The starting design is a helical minibinder that lies across an acyl carrier protein from Paenibacillus.

Target sequence: MDQTIYSKVKKLLQDVLDLPEAQIMPDTYLYRDLNLESAETLELTFMLEQEFGIKIDSQEFWNLPNVIANRGMFSDGRLSPDAVSSVRQYFTVSDEDLSALASPYDLFNYLTVENMVDFVSAKLEKSENRV

Starting design: NKQEYRRRRKKKMSREKLKEYLELLIKNAIETFKIISKLAEKINSGEATKDIIELFQFNTKEFRDIIDDIILVADAL

Predicted structure:
Amino acid sequence: MDQTIYSKVKKLLQDVLDLPEAQIMPDTYLYRDLNLESAETLELTFMLEQEFGIKIDSQEFWNLPNVIANRGMFSDGRLSPDAVSSVRQYFTVSDEDLSALASPYDLFNYLTVENMVDFVSAKLEKSENRV
Amino acid sequence: NKQEYRRRRKKKMSREKLKEYLELLIKNAIETFKIISKLAEKINSGEATKDIIELFQFNTKEFRDIIDDIILVADAL
Repeated sequence: MDQTIYSKVKKLLQDVLDLPEAQIMPDTYLYRDLNLESAETLELTFMLEQEFGIKIDSQEFWNLPNVIANRGMFSDGRLSPDAVSSVRQYFTVSDEDLSALASPYDLFNYLTVENMVDFVSAKLEKSENRV
Repeated sequence: NKQEYRRRRKKKMSREKLKEYLELLIKNAIETFKIISKLAEKINSGEATKDIIELFQFNTKEFRDIIDDIILVADAL
């Protein structure tokens, strides 16, 4: 985990959510622990894009559970193979966690501060490498 | 209180930042409403499964939260 990016992400979370520093750690869950809501997710999207000069696509990171839900990529208690691949890219999930999902929206419960930092790091690396 | 804090945050943002953030909010509101509209069509046509209703409920709640923030941005402009 990049410590410089972590410090900036932590500050953004504190500012958007009015949180004390001690409440935010790398393994803190964004939705389960910090009670992030849709508007706050959008404000954080805006703040991340401004701070780091990145673009957060409507089909990646914290948008992914909604994409999975609305595109029918979860049925009979299982994610499609493409959805599993995408979820593992962004979320802290075990095979057991994926097997236990009751709905695609349960995926929000597995998103951590470290996942947010790693996402920003990956976006910056892609910008430098130009695929 | 959370809503009052969100209001104060918008009031501290520059007018330029508020306009840029408003564009993001509007884009997401439009996308969310398109999803709501499609789900409403399914429900009205008799495809009101538990899953379809759950998607409809989630997206309408998301839409409401986005609209609430649009209102706060408008008040800060």

The binder's basic first helix faces the target's acidic Asp15, Glu37, Glu40 and Glu43. Its second helix covers target Leu42 and Phe46, and its third runs from target Tyr105 to Ser38 and Ala39. All structures and binding effects here are computed rather than measured, and may be mistaken.

## Variant 1: Y5H+D69V

Binder Tyr5 touches target Asp15 and Asp18, while binder Asp69 rests on target Ala39, near Glu43. Does Y5H+D69V bind better or worse than the starting design?

Result: Better; predicted binding improves, and this becomes the running best. His5 hydrogen-bonds to the backbone of target Asp15 and Val16, and Val69 keeps the contact with target Ala39. Removing a negative charge near target Glu43 may help, though neither replacement is tested alone.

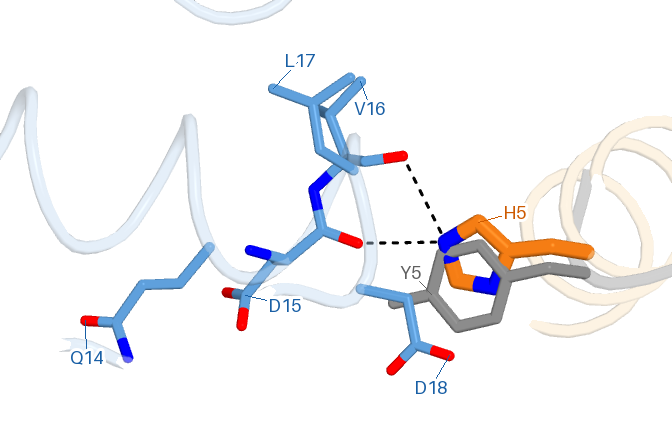
Y5H beside target Asp15, Val16 and Asp18, with the old side chain gray, the new one orange and target residues blue. Each close-up shows one of several predicted models, with close polar atoms joined by dashes; the text follows the consensus of the predictions, so the two can differ.

## Variant 2: M13I+K17S

Binder Met13 and Lys17 lie against target Phe46, and the lysine hydrogen-bonds to target Gln50. Is M13I+K17S a poorer or better binder than the running best?

Result: A far poorer one, by prediction. Ile13 only grazes target Met47, and Ser17 scarcely reaches target Phe46 and Gln50. The shorter side chains probably leave this patch less covered.

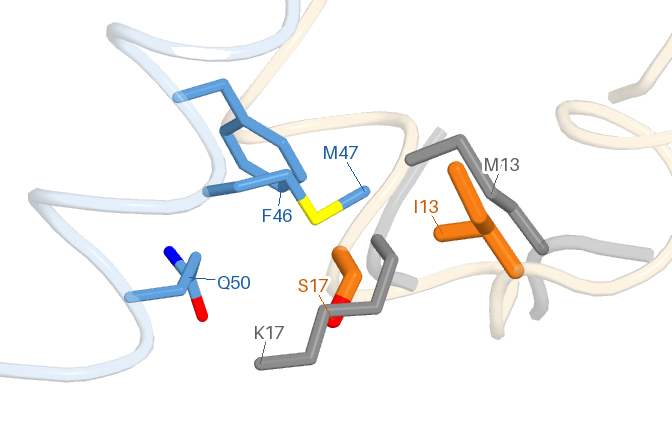
M13I and K17S near target Phe46, Met47 and Gln50.

## Variant 3: R9Y+Y21K

Binder Arg9 touches target Asp15 and Val16 and forms a salt bridge with Glu43. Binder Tyr21 spans target Leu42, Glu43 and Phe46. What could R9Y+Y21K do to affinity?

Result: It is expected to reduce it sharply. The binder cannot be placed reliably, so its new contacts are unknown. Giving up both a charge pair and broad aromatic packing is a plausible cause.

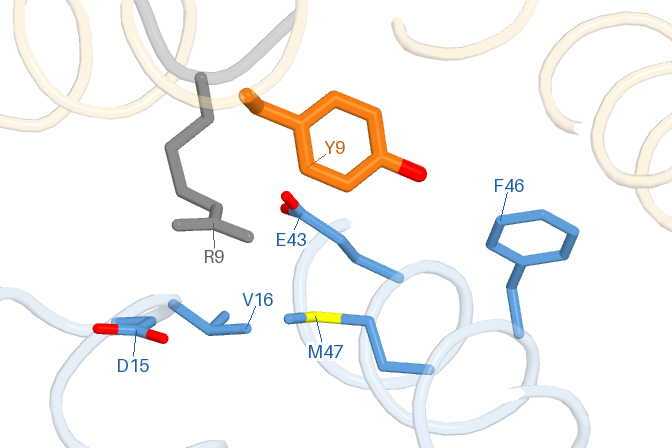
R9Y with target Asp15, Val16 and Glu43.

## Variant 4: K17F+F58L

Binder Lys17 meets target Phe46 and Gln50, and binder Phe58 leans on target Tyr105. How does binding shift, if at all, with K17F+F58L?

Result: Predicted binding shifts steeply downward. No dependable arrangement emerges, so contacts cannot explain the loss, although the replacements remove a hydrogen-bond donor at one site and a ring at the other.

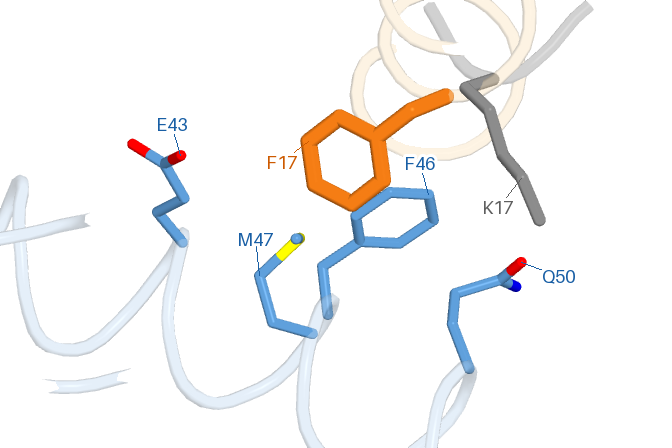
K17F laid onto the earlier design's pose, near target Phe46 and Gln50.

## Variant 5: M13A+F58Y

Binder Met13 touches target Phe46, and binder Phe58 touches target Tyr105. Does M13A+F58Y promote or disrupt association?

Result: Modelled association is severely disrupted. The binder moves, neither new residue holds a steady contact, and binder Lys2 loses target Asn35 and Glu37. Either the trimmed side chain or the added hydroxyl could be responsible.

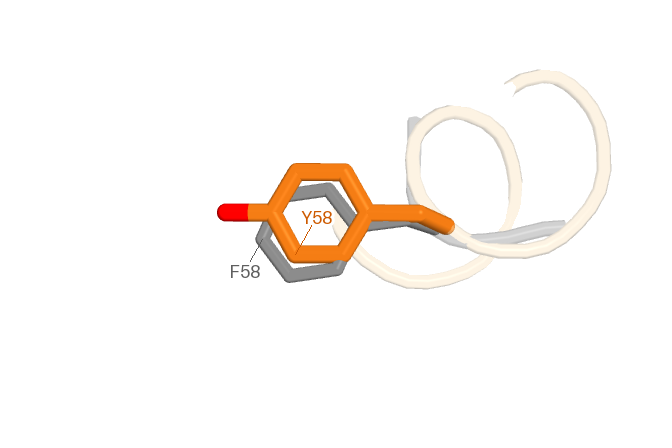
F58Y with the old binder laid onto the new pose and no target residue near enough to draw.

## Variant 6: R9Y+F58W

Binder Arg9 pairs with target Glu43, while binder Phe58 sits against target Tyr105. How is R9Y+F58W going to bind?

Result: Far worse, the prediction says. Trp58 keeps target Tyr105 and hydrogen-bonds to Asn66, but Tyr9 hardly reaches target Glu43. Binder Lys12 picks up bonds to target Asp15 and Glu43, apparently too little to offset the first helix's lost contacts.

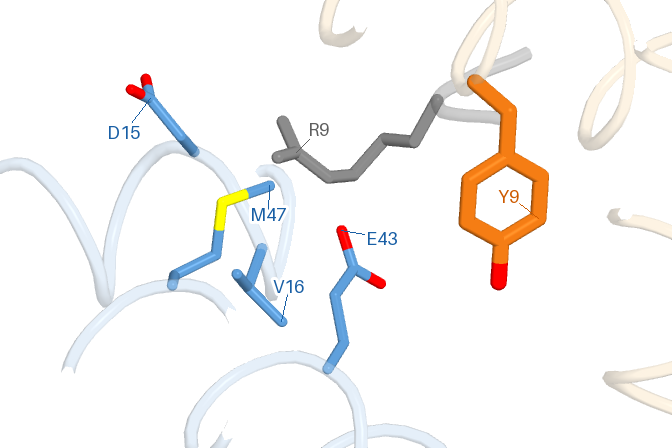
R9Y facing target Asp15, Val16, Glu43 and Met47.

## Variant 7: R9H+E20K

Binder Arg9 links target Asp15 and Glu43. Binder Glu20 touches target Phe46 and hydrogen-bonds to Gln50. Does R9H+E20K bind better or worse than the running best?

Result: Worse; predicted binding drops. His9 offers target Glu43 a hydrogen bond in place of the salt bridge. Lys20 stays on target Phe46, but neither it nor binder Lys17 bonds to target Gln50. Both polar losses may contribute.

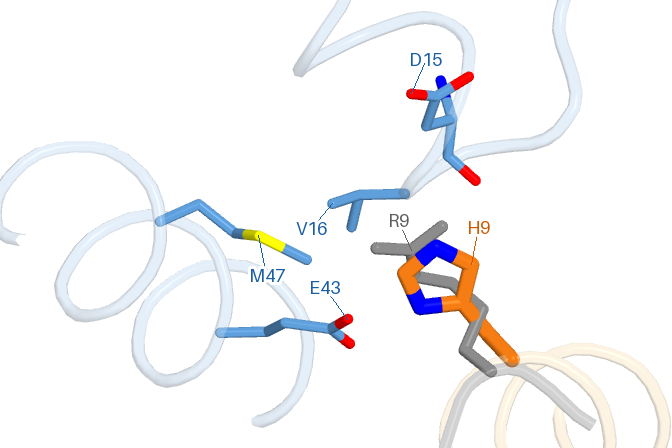
R9H beside target Asp15, Val16 and Glu43.

## Variant 8: K2Y+D65E

Binder Lys2 bonds to target Glu37 and the Asn35 backbone, and binder Asp65 hydrogen-bonds to target Ser38. Is K2Y+D65E a poorer or better binder?

Result: It is computed to be much poorer. Tyr2 hydrogen-bonds to target Glu40 instead, while Glu65 leaves target Ser38 and sits near Glu37. Repulsion there, with one less positive charge nearby, may explain the drop.

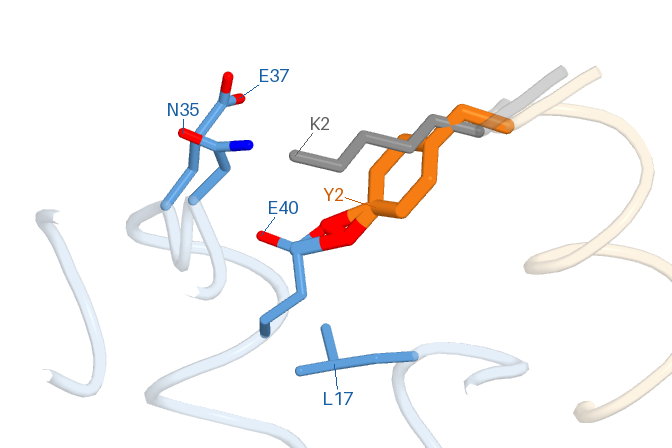
K2Y among target Asn35, Glu37 and Glu40.

## Variant 9: R9W+F58M

Binder Arg9 engages target Asp15, Val16 and Glu43, and binder Phe58 meets target Tyr105. Could R9W+F58M change affinity?

Result: Yes, a large reduction is predicted. Met58 retains target Tyr105, and Trp9 lies on target Glu43 and Met47 without the arginine's polar bonds. Binder Lys2 and Arg6 lose their salt bridges to target Glu37, suggesting that bulk substitutes poorly for charge here.

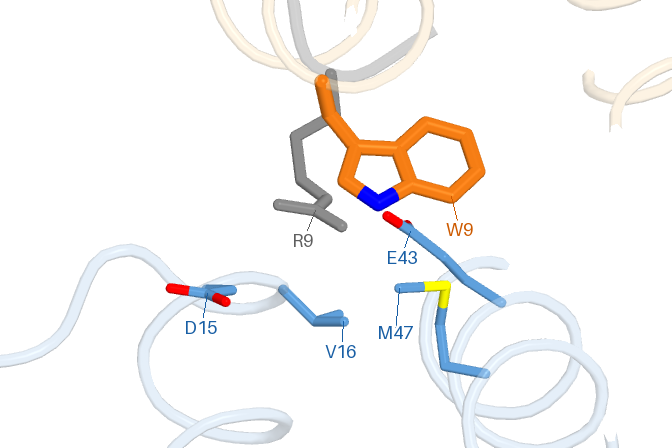
R9W with target Asp15, Glu43 and Met47.

## Variant 10: L24A+I35R

Binder Leu24 rests on target Phe46, and binder Ile35 on target Asn70. Which way, if any, does L24A+I35R shift binding?

Result: Downward, as modelled. Ala24 has no stable contact, and Arg35 only brushes target Asn70. Reduced packing at both sites is the likely cost.

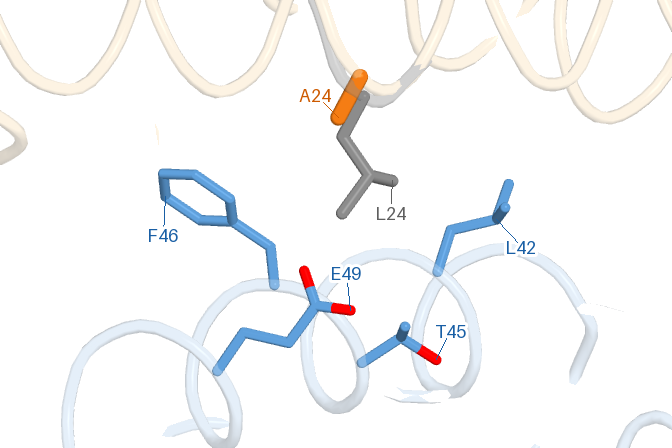
L24A near target Leu42, Thr45 and Phe46.

## Variant 11: R9H+E31R

Binder Arg9 forms its salt bridge with target Glu43, while binder Glu31 just reaches target Ser58. How does R9H+E31R affect association?

Result: Predicted association is strongly disrupted. Arg31 settles against target Ser58, and His9 hydrogen-bonds to target Glu43. Histidine is mostly uncharged at neutral pH, so the missing charge pair is again a suspect, though the contacts do not explain why this drop exceeds that of R9H+E20K.

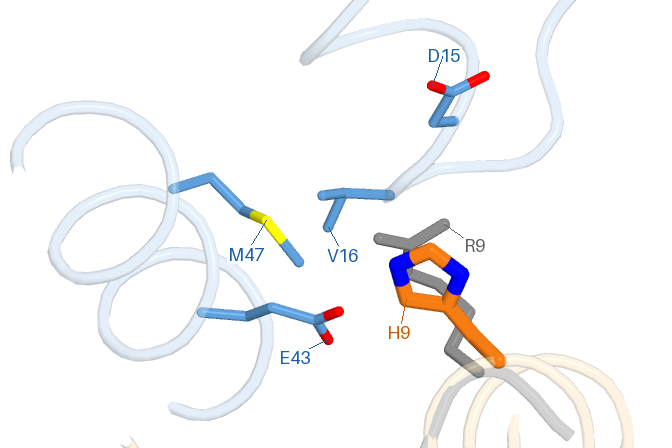
R9H near target Asp15, Val16 and Glu43.

## Variant 12: N28K+L55A

Binder Asn28 touches target Leu42, and binder Leu55 lies on target Ala69 and Asn70. How is N28K+L55A going to bind?

Result: Better, by prediction, and both replacements join Y5H+D69V in the running best. Lys28 hydrogen-bonds to target Asn63, and Ala55 keeps target Ala69. Binder Glu54 gains target Ser103 and Tyr105, and binder Phe58 gains target Asn66. The lysine's reach may help, as may a smaller side chain that lets the third helix settle.

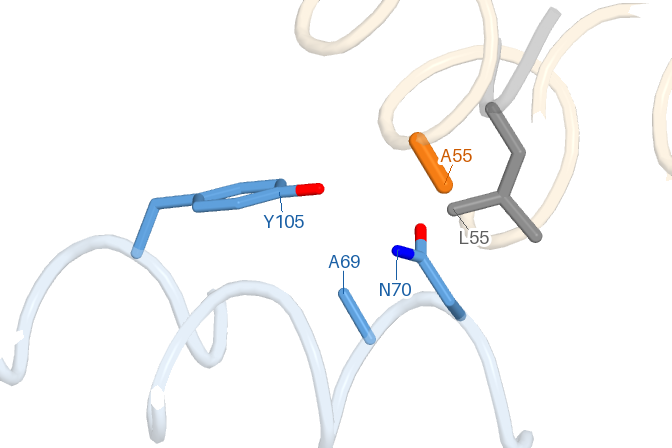
L55A beside target Ala69, Asn70 and Tyr105.

## Variant 13: K17Y+D65E

Binder Lys17 now rests on target Phe46, and binder Asp65 hydrogen-bonds to target Ser38. Does K17Y+D65E bind better or worse than the new running best?

Result: Worse; computed binding drops. Both new residues preserve those contacts, but binder Met13 slips from target Phe46 and Met47 toward Glu43, so the cost may be indirect.

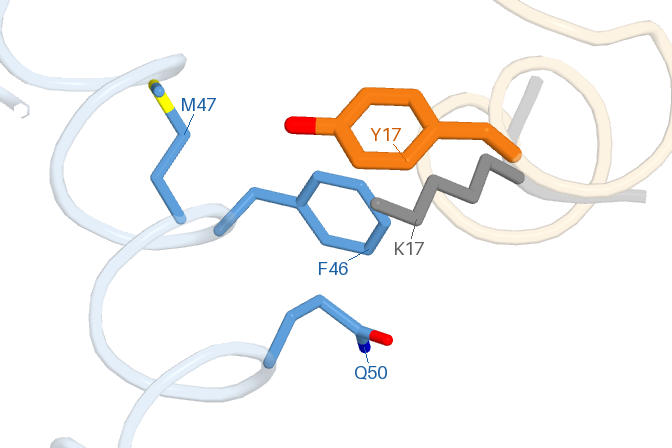
K17Y with target Phe46, Met47 and Gln50.

## Variant 14: E31N+D51Q

Binder Glu31 skims target Ser58, and binder Asp51 skims the target loop from Phe74 to Asp76. Is E31N+D51Q a poorer or better binder?

Result: Neither; it is predicted to be about equivalent and is not kept. Asn31 makes no lasting contact, and Gln51 only grazes target Phe74. These peripheral positions seem to contribute little.

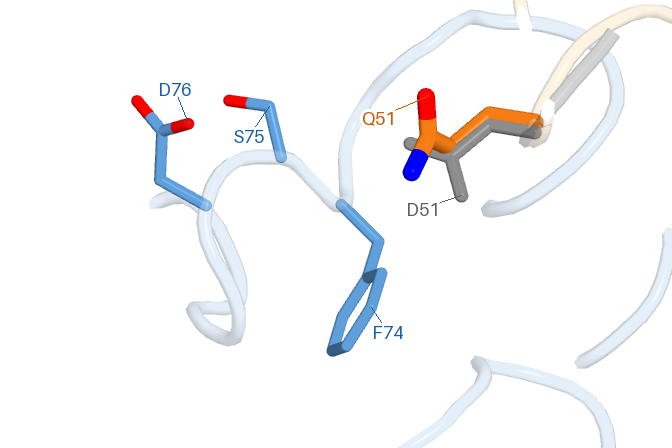
D51Q near target Phe74, Ser75 and Asp76.

## Variant 15: E31N+V69L

Binder Glu31 lightly touches target Ser58, and binder Val69 sits on target Ala39. What could E31N+V69L do to affinity?

Result: It is expected to reduce it. Asn31 again lacks a steady contact. Leu69 extends to target Leu42, which binder Tyr21 and Ile66 lose. Since E31N is tolerated alongside D51Q, crowding by the leucine is the likelier cause.

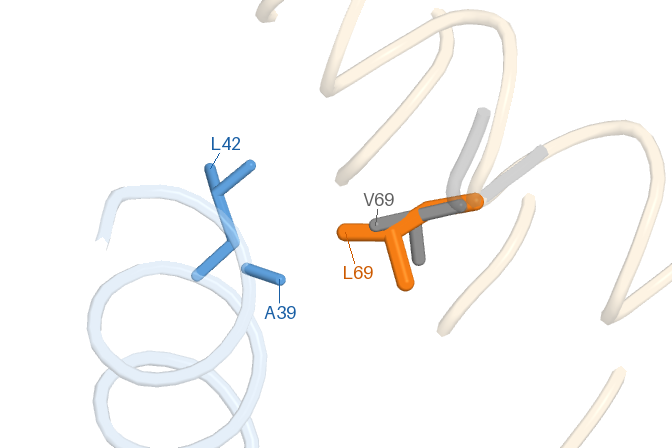
V69L beside target Ala39 and Leu42.

## Variant 16: K2R+Y21M

Binder Lys2 bonds to target Asn35 and Glu37, and binder Tyr21 covers target Leu42, Glu43 and Phe46. How does binding shift, if at all, with K2R+Y21M?

Result: Modelled binding shifts downward. Arg2 adds a salt bridge to target Glu40, but Met21 lacks the tyrosine's contact with target Leu42 and its hydrogen bond to the Glu43 backbone. Those losses probably outweigh the gain.

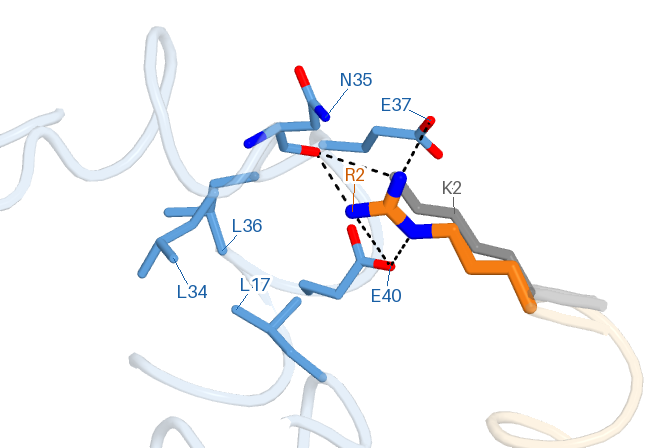
K2R among target Asn35, Glu37 and Glu40.

## Variant 17: L25W+E54Q

Binder Leu25 touches target Leu42. Binder Glu54 hydrogen-bonds to target Ser103 and rests on Tyr105. Does L25W+E54Q promote or disrupt association?

Result: Association is badly disrupted in the prediction. Trp25 spreads over target Ala39, Leu42 and Glu43, while binder Arg6, Arg9 and Met13 lose packing, perhaps displaced by its bulk. Gln54 keeps target Tyr105 but loses the Ser103 bond, which may also matter.

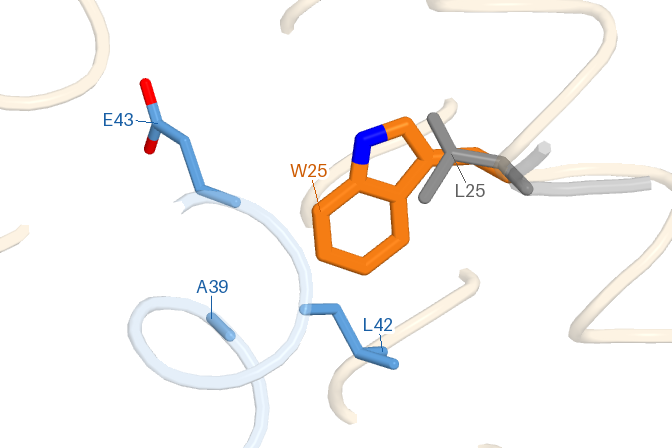
L25W against target Ala39, Leu42 and Glu43.

## Variant 18: K2Q+D65T

Binder Lys2 holds target Asn35 and Glu37, and binder Asp65 bonds to target Ser38. How is K2Q+D65T going to bind?

Result: About equally, by prediction, so the running best stands. Gln2 only brushes target Glu37 and Glu40, and Thr65 nestles against target Ser38 and Ala39. Either the lost bonds are dispensable or the new packing compensates.

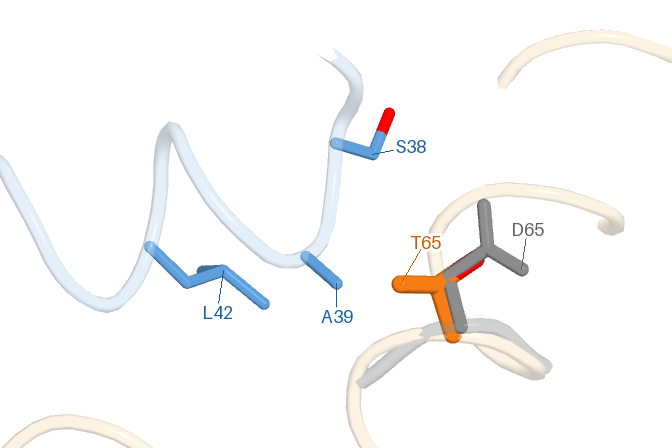
D65T near target Ser38, Ala39 and Leu42.

## What the predictions favor

The best design overall carries Y5H+N28K+L55A+D69V. It is predicted to bind better than the start, with a confidently modelled interface.

Final design: NKQEHRRRRKKKMSREKLKEYLELLIKKAIETFKIISKLAEKINSGEATKDIIEAFQFNTKEFRDIIDVIILVADAL

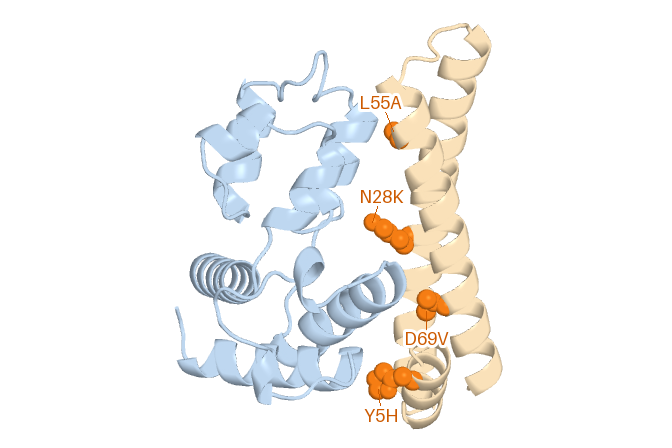
The final complex, with the target pale blue, the binder pale orange and side chains that differ from the start as orange spheres.

Because replacements come in pairs, preferences at single positions are inferences. Against the target's acidic patch, the predictions favor a basic first helix, especially binder Arg9 opposite target Glu43: every variant replacing it fares worse. The charge at binder position 2 appears less essential. Histidine at binder position 5 is favored together with a compact, uncharged valine at 69.

Over target Leu42 and Phe46, the predictions favor the long or aromatic side chains of binder Met13, Lys17, Glu20, Tyr21, Leu24 and Leu25. Toward target Asn63, Ala69 and Tyr105, they favor the binder's far-reaching Lys28, hydrogen-bonding Glu54, small Ala55 and aromatic Phe58.

They argue against shortening the side chains around target Phe46, enlarging binder positions 25 and 69 beside target Leu42, and placing glutamate at binder position 65, near the target's own acids.